# Shaping a minibinder against a cyanobacterial peroxiredoxin

The target was a thioredoxin-dependent peroxiredoxin from Cyanophyceae.

Target sequence: MATAVRVGDRAPDFELTAADGRRLKLSDFRGKKNVVLYFYPASETPGCTIQACAFRDAYSIFQELGAEVIGISGDSVARQQDFQKNHQLPFLVLSDPDNKVRQQYGASSLFGLFPGRVTYVIDKEGVVRYVFDSMLNFKAHVDEALKILRQL

Starting binder sequence: RYLEELKRTAEFARGMLPILNKAHAIAKRLAKLAGNDEGLVSFVLMLKDAINYYQRQYNDAVQEYKEAQ

Predicted complex (target, then binder):
């Protein structure tokens, strides 16, 4: 399987369908925005909802810092659409139904038993500046991403 | 080969769910006994996330297998 993405790597590009039906590439943001890319296990689950709502509540700060927030899980486009609507998520929510992008990033947990909860801060050049991997600290993903973005 | 992967996914999820459900029940009792300690509550929520993940993996794999027949 692919080696886990680390600080200093170029973030692997991908193209996925967003909850609103658009096809989005990570490379669409090159030269334009920093990207906070986070993988979560499953939409509408309690931990994932806490995390998503924390990103939502801080979204204006991410915008001020020139960053986009992108959430990815293996849920269908329809489930991601419901998740985004039900919680008023203002950021991009993408469907990775075969978990291929997750595998490409190596974003798994518990020795590969679960899809992981991992957040990447990617600069405008497409370089990974930070990786935060925590299954338990749902809101810390937001705080850690903001801390790094303020230093870019 | 695709159908085999769906079957394997469903079987693995089916095996994981009883273990996760038992762990979740125990963790909920411990959190309550500990006055809903924040760390234990977070662990309970993480187990629920995992249960829901595997339940979806199972349900989606079974449905997709049926549709591929």
């Amino acid at each position: 399987m692919a080696t886990a993405v680390r600080v200093g790597d170029r973030a692997p590009d991908f193209e996925l369908t967003a909850a609103d039906g658009r096809r989005l590439k990570l490379s669409d943001f090159r030269g334009k925005k920093n990207v906070v890319l986070y993988f979560y296990p499953a939409s509408e689950t309690p931990g994932c909802t806490i995390q998503a709502c924390a990103f939502r509540d801080a979204y204006s700060i991410f915008q001020e810092l020139g960053a986009e927030v992108i959430g990815i899980s293996g849920d269908s486009v329809a489930r991601q659409q419901d998740f985004q609507k039900n919680h008023q998520l203002p950021f991009l929510v993408l469907s990775d139904p075969d978990n291929k992008v997750r595998q490409q990033y190596g974003a798994s947990s518990l020795f590969g038993l679960f899809p992981g909860r991992v957040t990447y801060v990617i600069d405008k050049e497409g370089v990974v500046r930070y990786v935060f991997d925590s299954m338990l600290n749902f809101k810390a993903h937001v705080d850690e991403a903001l801390k790094i973005l303020r230093q870019l | 080969r695709y159908l085999e992967e769906l079957k394997r996914t469903a079987e693995f999820a089916r095996g994981m769910l009883p273990i996760l459900n038992k762990a979740h029940a125990i963790a909920k009792r411990l959190a309550k006994l500990a006055g809903n300690d924040e760390g234990l509550v977070s662990f309970v929520l993480m187990l629920k996330d995992a249960i829901n993940y595997y339940q979806r993996q199972y349900n989606d794999a079974v449905q997709e297998y049926k549709e591929a027949q």

All structures and binding outcomes described here were computed, and none was measured.

## The second helix and the target's Thr45 region

The first variant, Phe43Tyr + Leu45Lys, was predicted to bind far more loosely than the starting design, which remained the incumbent, the best design so far. On the binder's second helix, Phe43 had rested against target Leu136, and Leu45 against target Pro46 and Phe138. The variant could not be placed reliably on the target. A hydroxyl or a charge may have suited these nonpolar partners poorly.

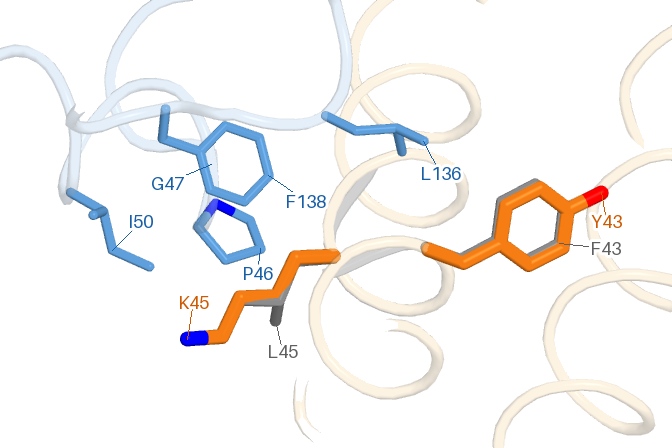
Phe43Tyr + Leu45Lys is laid onto the earlier pose near target Pro46, Leu136 and Phe138, with old side chains gray, new ones orange and target residues blue. Dashes in these pictures mark polar contacts in a single prediction; the text goes by what most predictions agree on, which may be fewer bonds.

When Ser42Tyr + Asp49Trp was introduced, predicted binding weakened sharply. Binder Ser42 had only grazed target Leu136 and Phe138. Binder Asp49, however, had formed a salt bridge with target Arg117 and hydrogen bonds to target Thr45 and the backbone of Gly47 and Cys48. Tryptophan cannot reproduce a carboxylate's interactions, which may explain why no dependable complex emerged.

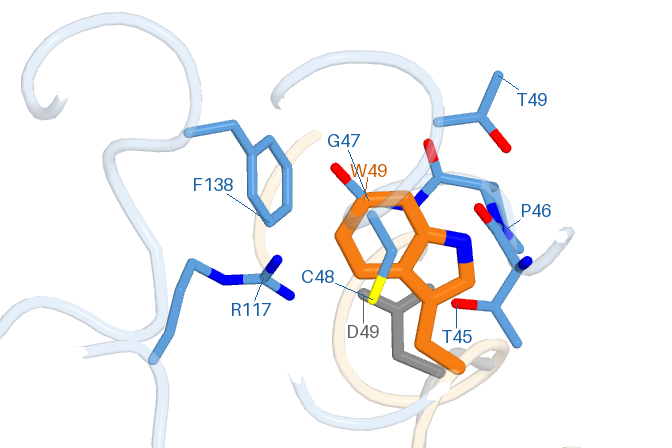
Asp49Trp is overlaid on the earlier pose beside target Thr45, Cys48 and Arg117.

For Asp49Ile + Arg56Phe, the computed verdict was much worse binding, with no trustworthy placement. Binder Arg56 had paired with target Asp75 and hydrogen-bonded to the backbone of target Ser43, while lying against the similarly charged target Arg79. Both replacements put hydrocarbon where charged groups had been, probably leaving polar partners unsatisfied.

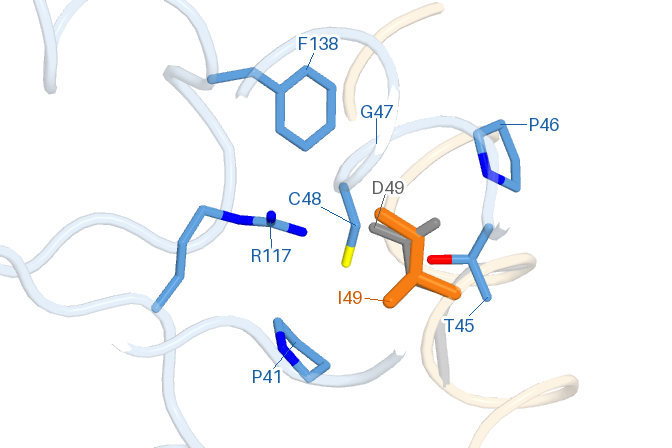
Asp49Ile is superimposed on the earlier pose near target Thr45, Gly47 and Arg117.

Following Ser42Phe + Asp49Ala, the modelled complex showed severely impaired binding and an uncertain geometry. Alanine is too small to crowd the site, so the missing carboxylate was a plausible cause, although the bulky phenylalanine at binder position 42 could also have contributed.

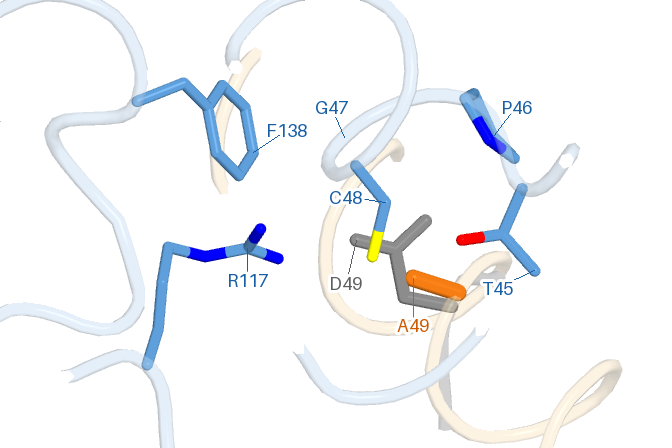
Asp49Ala is laid onto the earlier pose beside target Thr45, Cys48 and Arg117.

## The target loops around Phe114 and Leu136

The Ser42Asn + Tyr53Trp change seemed to help predicted binding, and this variant became the incumbent. Where serine had made only glancing contact, binder Asn42 hydrogen-bonded to the backbone of target Leu136 and lay against target Phe138. Binder Trp53 kept tyrosine's contact with target Pro115, and its larger ring system also covered target Ala42 and Phe114. Either gain could have mattered.

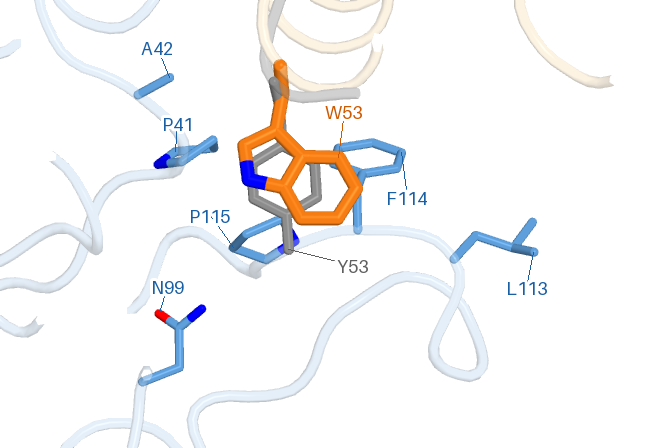
Tyr53Trp is shown with target Ala42, Phe114 and Pro115.

The Asn42Ala + Trp53Tyr variant showed greatly reduced binding in the prediction. Alanine's methyl group could not make the hydrogen bond to target Leu136, and tyrosine retreated to target Pro115 alone. Binder Leu20 and Tyr54 picked up contacts with target Phe114, apparently without making up the loss.

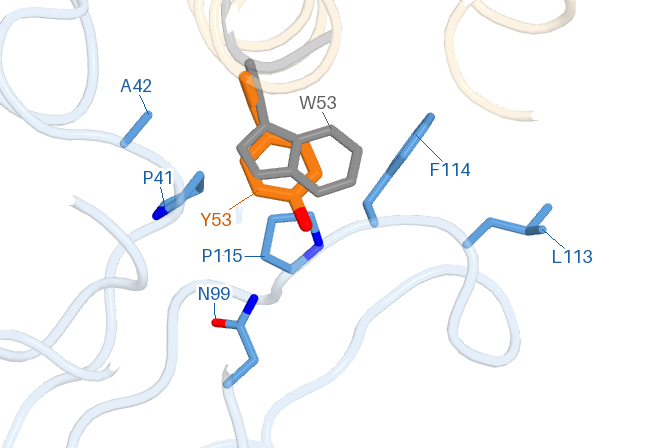
Trp53Tyr appears beside target Ala42, Phe114 and Pro115.

Asp49Ile + Asp60Tyr was predicted to make the binder far looser than the incumbent. Binder Asp49 and Asp60 had formed salt bridges with target Arg117 and Arg79, respectively, and neither new side chain carried a charge. Losing those pairings was a likely explanation, though the variant's position was too uncertain to assign new contacts.

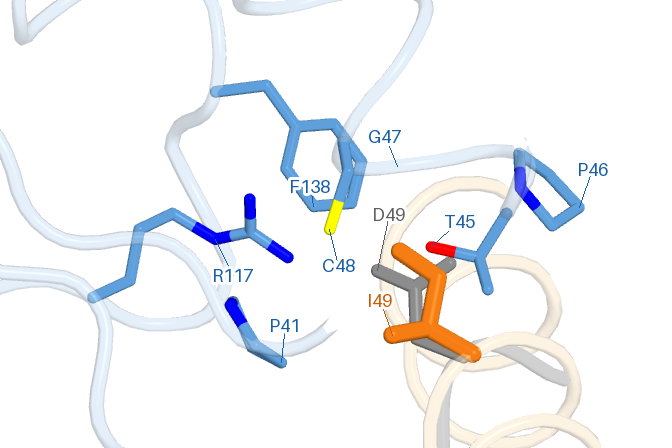
Asp49Ile is overlaid on the earlier pose among target Thr45, Cys48 and Arg117.

When Lys48Tyr + Ala50Trp was introduced, modelled binding weakened. Binder Tyr48 touched target Pro46, as lysine had. Binder Trp50 reached beyond alanine's partner, target Phe114, to Leu110, Pro115 and Met135, and hydrogen-bonded to the Pro115 backbone. Binder Met16 and Leu20 also met target Phe114. However, binder Asp49 gained contact with target Pro41 while losing its packing against Thr45 and Gly47 and its hydrogen bond to Gly47. The added bulk may have disturbed this neighbouring polar site.

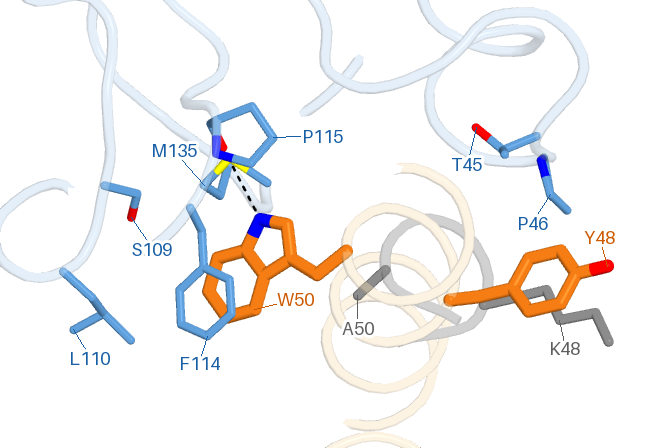
Lys48Tyr + Ala50Trp is shown with target Pro46, Leu110, Phe114, Pro115 and Met135.

For Arg1Ser + Phe43Leu, the computed verdict was improved binding, and both replacements were carried forward. Binder position 1, in a terminal loop, had no persistent target contact with either residue. Binder Leu43 lay against target Leu136 just as phenylalanine had, so the contacts did not explain the gain.

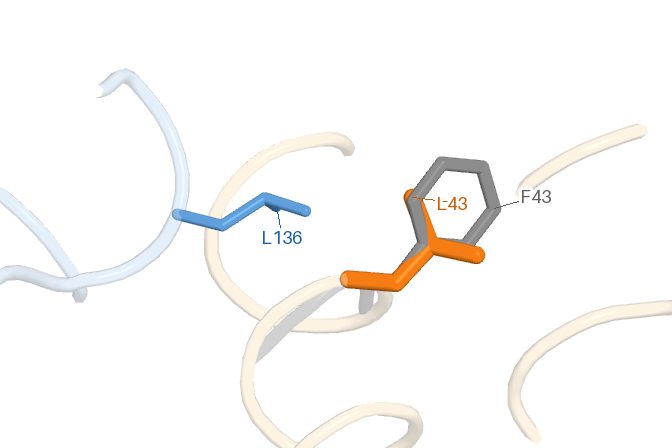
Phe43Leu appears next to target Leu136.

Following Asn42Ser + Met46Phe, the predicted complex showed impaired binding. The shorter serine lost the hydrogen bond to target Leu136 and only brushed target Phe138. Binder Phe46 retained methionine's contacts with target Met135 and Leu136 and added Phe114. The lost bond may have outweighed that addition, or a rigid ring may have fitted less well than flexible methionine.

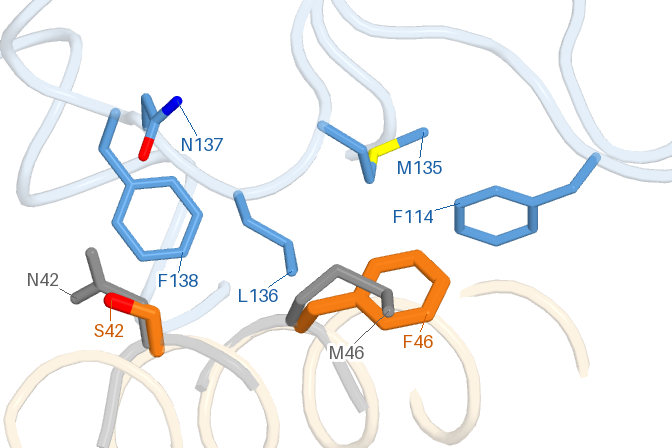
Asn42Ser + Met46Phe is drawn with target Phe114, Met135, Leu136 and Phe138.

The Leu43Phe + Trp53Tyr change seemed to hurt computed binding. Binder position 43 touched target Leu136 either way, whereas binder Tyr53 gave up target Ala42 and Phe114 and kept only Pro115. Reduced coverage of these loops was a possible cause, although the two replacements could not be separated.

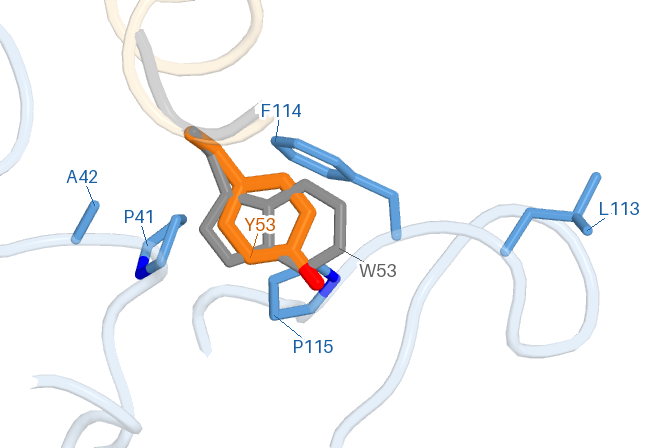
Trp53Tyr is shown near target Pro41, Ala42, Phe114 and Pro115.

The Asn42Ala + Trp53Tyr variant, now built on the incumbent carrying Ser1 and Leu43, showed reduced predicted binding. Alanine again lacked the bond to target Leu136, and tyrosine again reached only target Pro115. Phe12, on the binder's first helix, also lost touch with target Leu113. Both smaller side chains appeared to leave useful target surface unengaged.

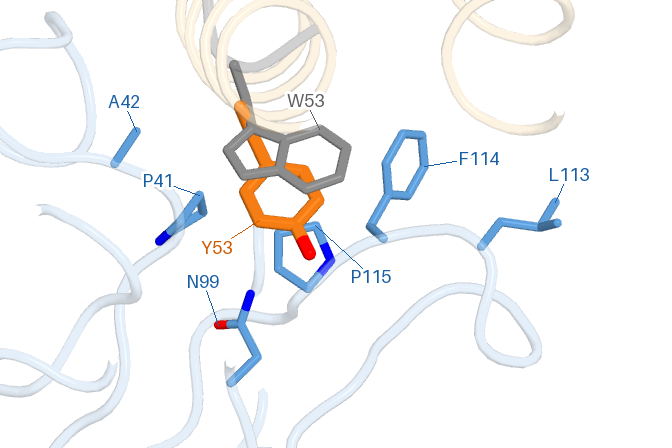
Trp53Tyr is drawn among target Ala42, Leu113, Phe114 and Pro115.

## The helix face spanning target Thr45 and Phe114

Asn52Leu + Tyr54Phe was predicted to give a tighter binder, and both replacements joined the incumbent. Binder Leu52 lay against target Thr45, as asparagine had. Binder Phe54 kept the contact with target Phe114 but lost tyrosine's hydrogen bond to the backbone of target Leu113. No new partner explained the gain. Leucine favors helices more than asparagine does and may have suited threonine's methyl group better.

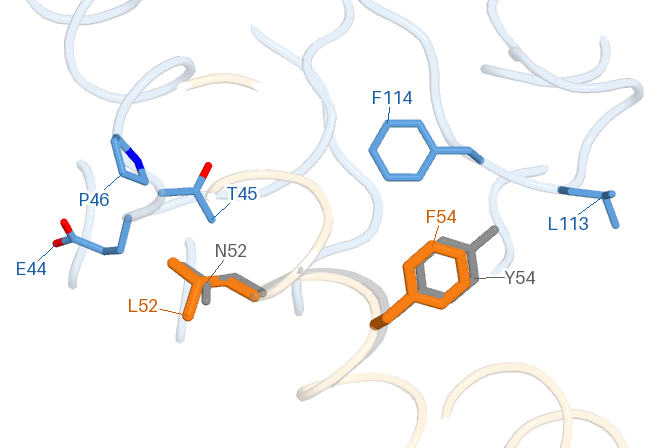
Asn52Leu + Tyr54Phe appears with target Thr45, Leu113 and Phe114.

When Asp49Asn + Ala50Val was introduced, predicted binding weakened greatly. Binder Asn49 kept hydrogen bonds to target Thr45 and Gly47 but lost the Cys48 bond and the Arg117 salt bridge. Binder Val50 still touched target Phe114, while binder Phe12, Trp53 and Phe54 lost target Leu113, Ala42 and Phe114, respectively. Because asparagine resembles aspartate in shape, the result suggested a need for charge, though branched valine could also have disturbed the fit.

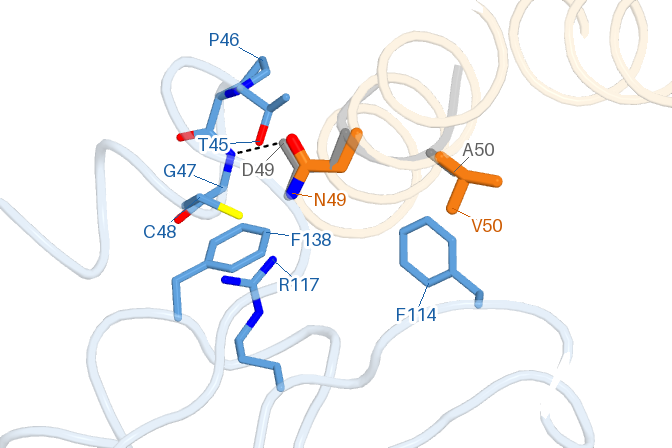
Asp49Asn + Ala50Val is shown with target Thr45, Gly47, Cys48, Phe114 and Arg117.

For Asp49Ser + Leu52His, the modelled verdict was much poorer binding, without a credible bound arrangement. Serine is polar, but being short and neutral it probably could not bridge the target backbone and Arg117. Histidine also put a polar ring where binder Leu52 had met target Thr45, with unknown separate effect.

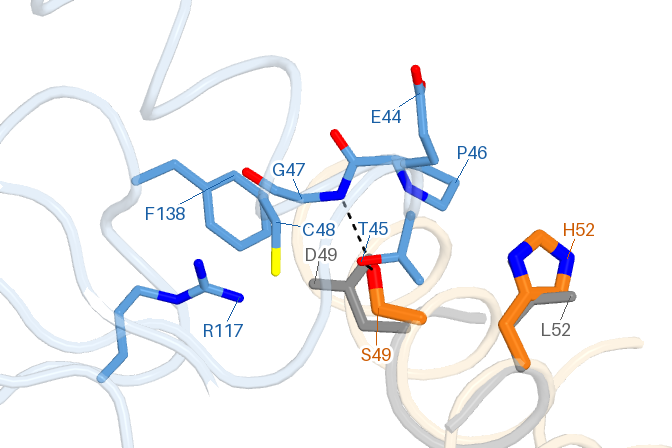
Asp49Ser + Leu52His is laid onto the earlier pose near target Glu44, Thr45 and Arg117.

Following Met46Phe + Ala50Phe, the computed complex showed impaired binding. Binder Phe46 kept target Met135 and Leu136 as partners, and binder Phe50 extended from target Phe114 to Pro41, Pro115 and Met135. Meanwhile, binder Leu43 parted from target Leu136, and binder Phe54 from target Phe114. As with tryptophan, a large ring at position 50 may have gained contacts at its neighbours' expense.

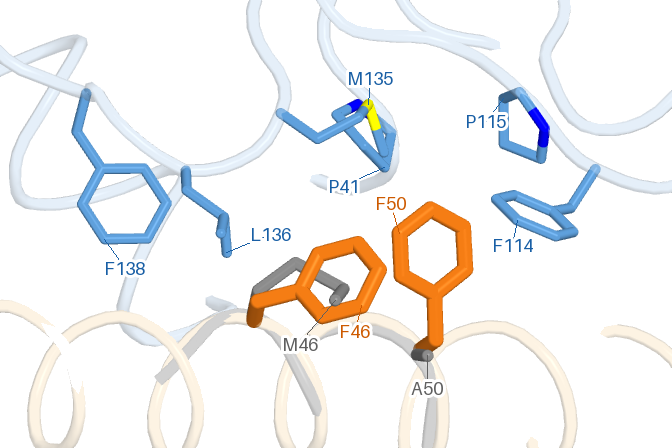
Met46Phe + Ala50Phe is drawn with target Pro41, Phe114, Pro115, Met135 and Leu136.

The Leu43Phe + Trp53Tyr change, repeated with Leu52 and Phe54 present, seemed to do little to predicted binding and was not retained. Binder position 43 still met target Leu136, but this time tyrosine kept tryptophan's contacts with target Ala42, Phe114 and Pro115. Covering that patch may therefore have mattered more than which ring covered it.

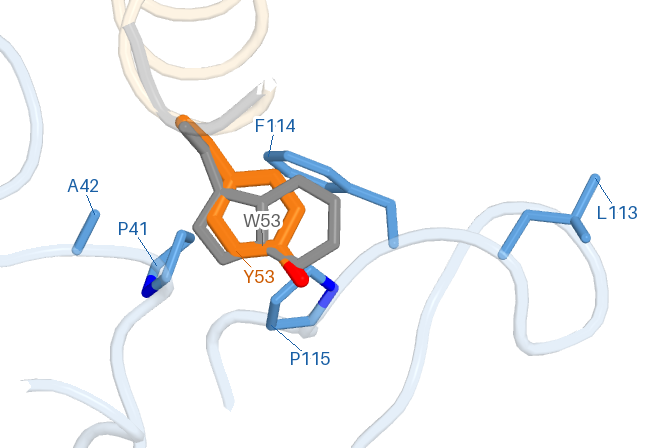
Trp53Tyr appears alongside target Ala42, Phe114 and Pro115.

The Glu5Arg + Phe54Tyr variant showed essentially unchanged modelled binding, and the incumbent stayed. Binder position 5, on the first helix, had no lasting target contact either way. Binder Tyr54 traded packing against target Phe114 for a hydrogen bond to the Leu113 backbone, while binder Asp49 lost its bond to target Cys48. These effects may have roughly cancelled.

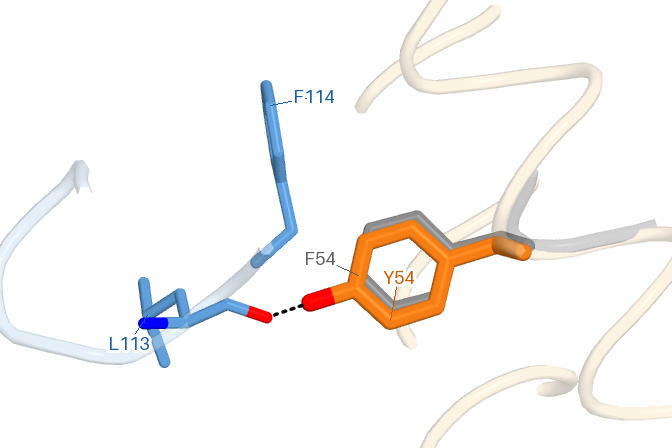
Phe54Tyr is shown beside target Leu113 and Phe114.

Asp49Gln + Arg56Leu was predicted to make a far looser binder, with no well-defined position on the target. Glutamine is longer than aspartate and uncharged, and leucine cannot make arginine's polar interactions. The pair probably forfeited the salt bridges to target Arg117 and Asp75, along with nearby hydrogen bonds.

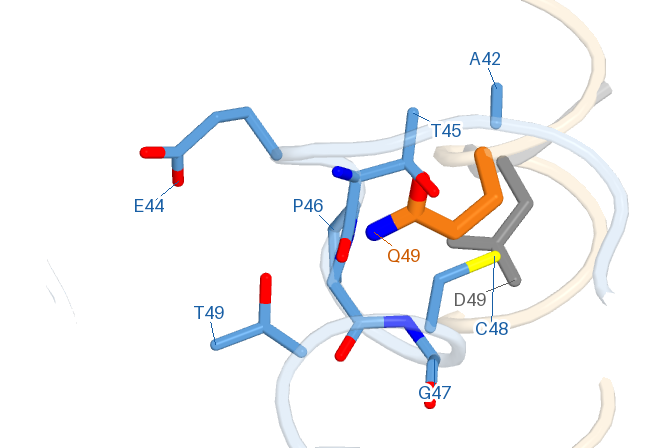
Asp49Gln is overlaid on the earlier pose near target Thr45, Gly47 and Cys48.

## The whole interface

The best design carried Arg1Ser + Ser42Asn + Phe43Leu + Asn52Leu + Tyr53Trp + Tyr54Phe. It was predicted to bind far better than the start, and its interface was modelled with confidence.

Final binder sequence: SYLEELKRTAEFARGMLPILNKAHAIAKRLAKLAGNDEGLVNLVLMLKDAILWFQRQYNDAVQEYKEAQ

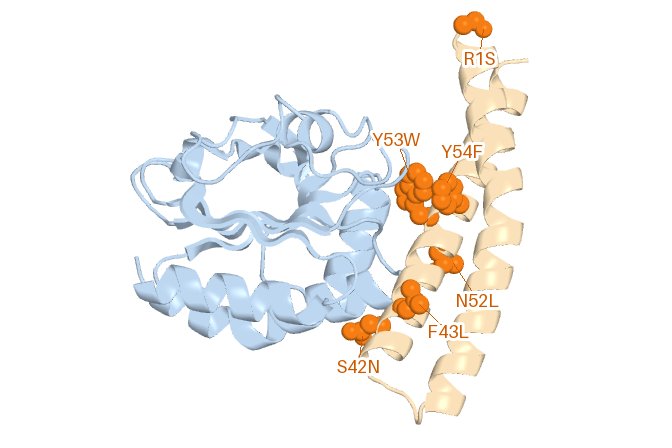
The final complex shows the target in pale blue and the binder in pale orange, with side chains that differ from the start as orange spheres.

The predictions favored a binder helix with aspartate at position 49, facing target Thr45, Arg117 and the backbone of Gly47 and Cys48. Every variant that replaced it fared far worse, although each carried a second replacement. Binder Arg56 and Asp60 supplied complementary charges for target Asp75 and Arg79, but were changed only alongside Asp49, so their own importance remained uncertain.

Around that polar centre, the favored binder had asparagine at 42 to reach the backbone of target Leu136, and an aromatic ring at 53 covering target Ala42, Phe114 and Pro115, which tryptophan did more consistently than tyrosine. Nonpolar Leu43, Leu45 and Met46 on the binder met target Pro46, Met135, Leu136 and Phe138, while binder Leu52 lay against target Thr45. Binder position 50 did best as alanine, and 54 appeared to accept phenylalanine or tyrosine.

The predictions disfavored variants that removed the binder's carboxylate at 49, shortened Asn42, enlarged Ala50, put phenylalanine at 46, or combined tyrosine at 43 with lysine at 45. Extra contacts appeared to offer little when they came at the cost of those already in place.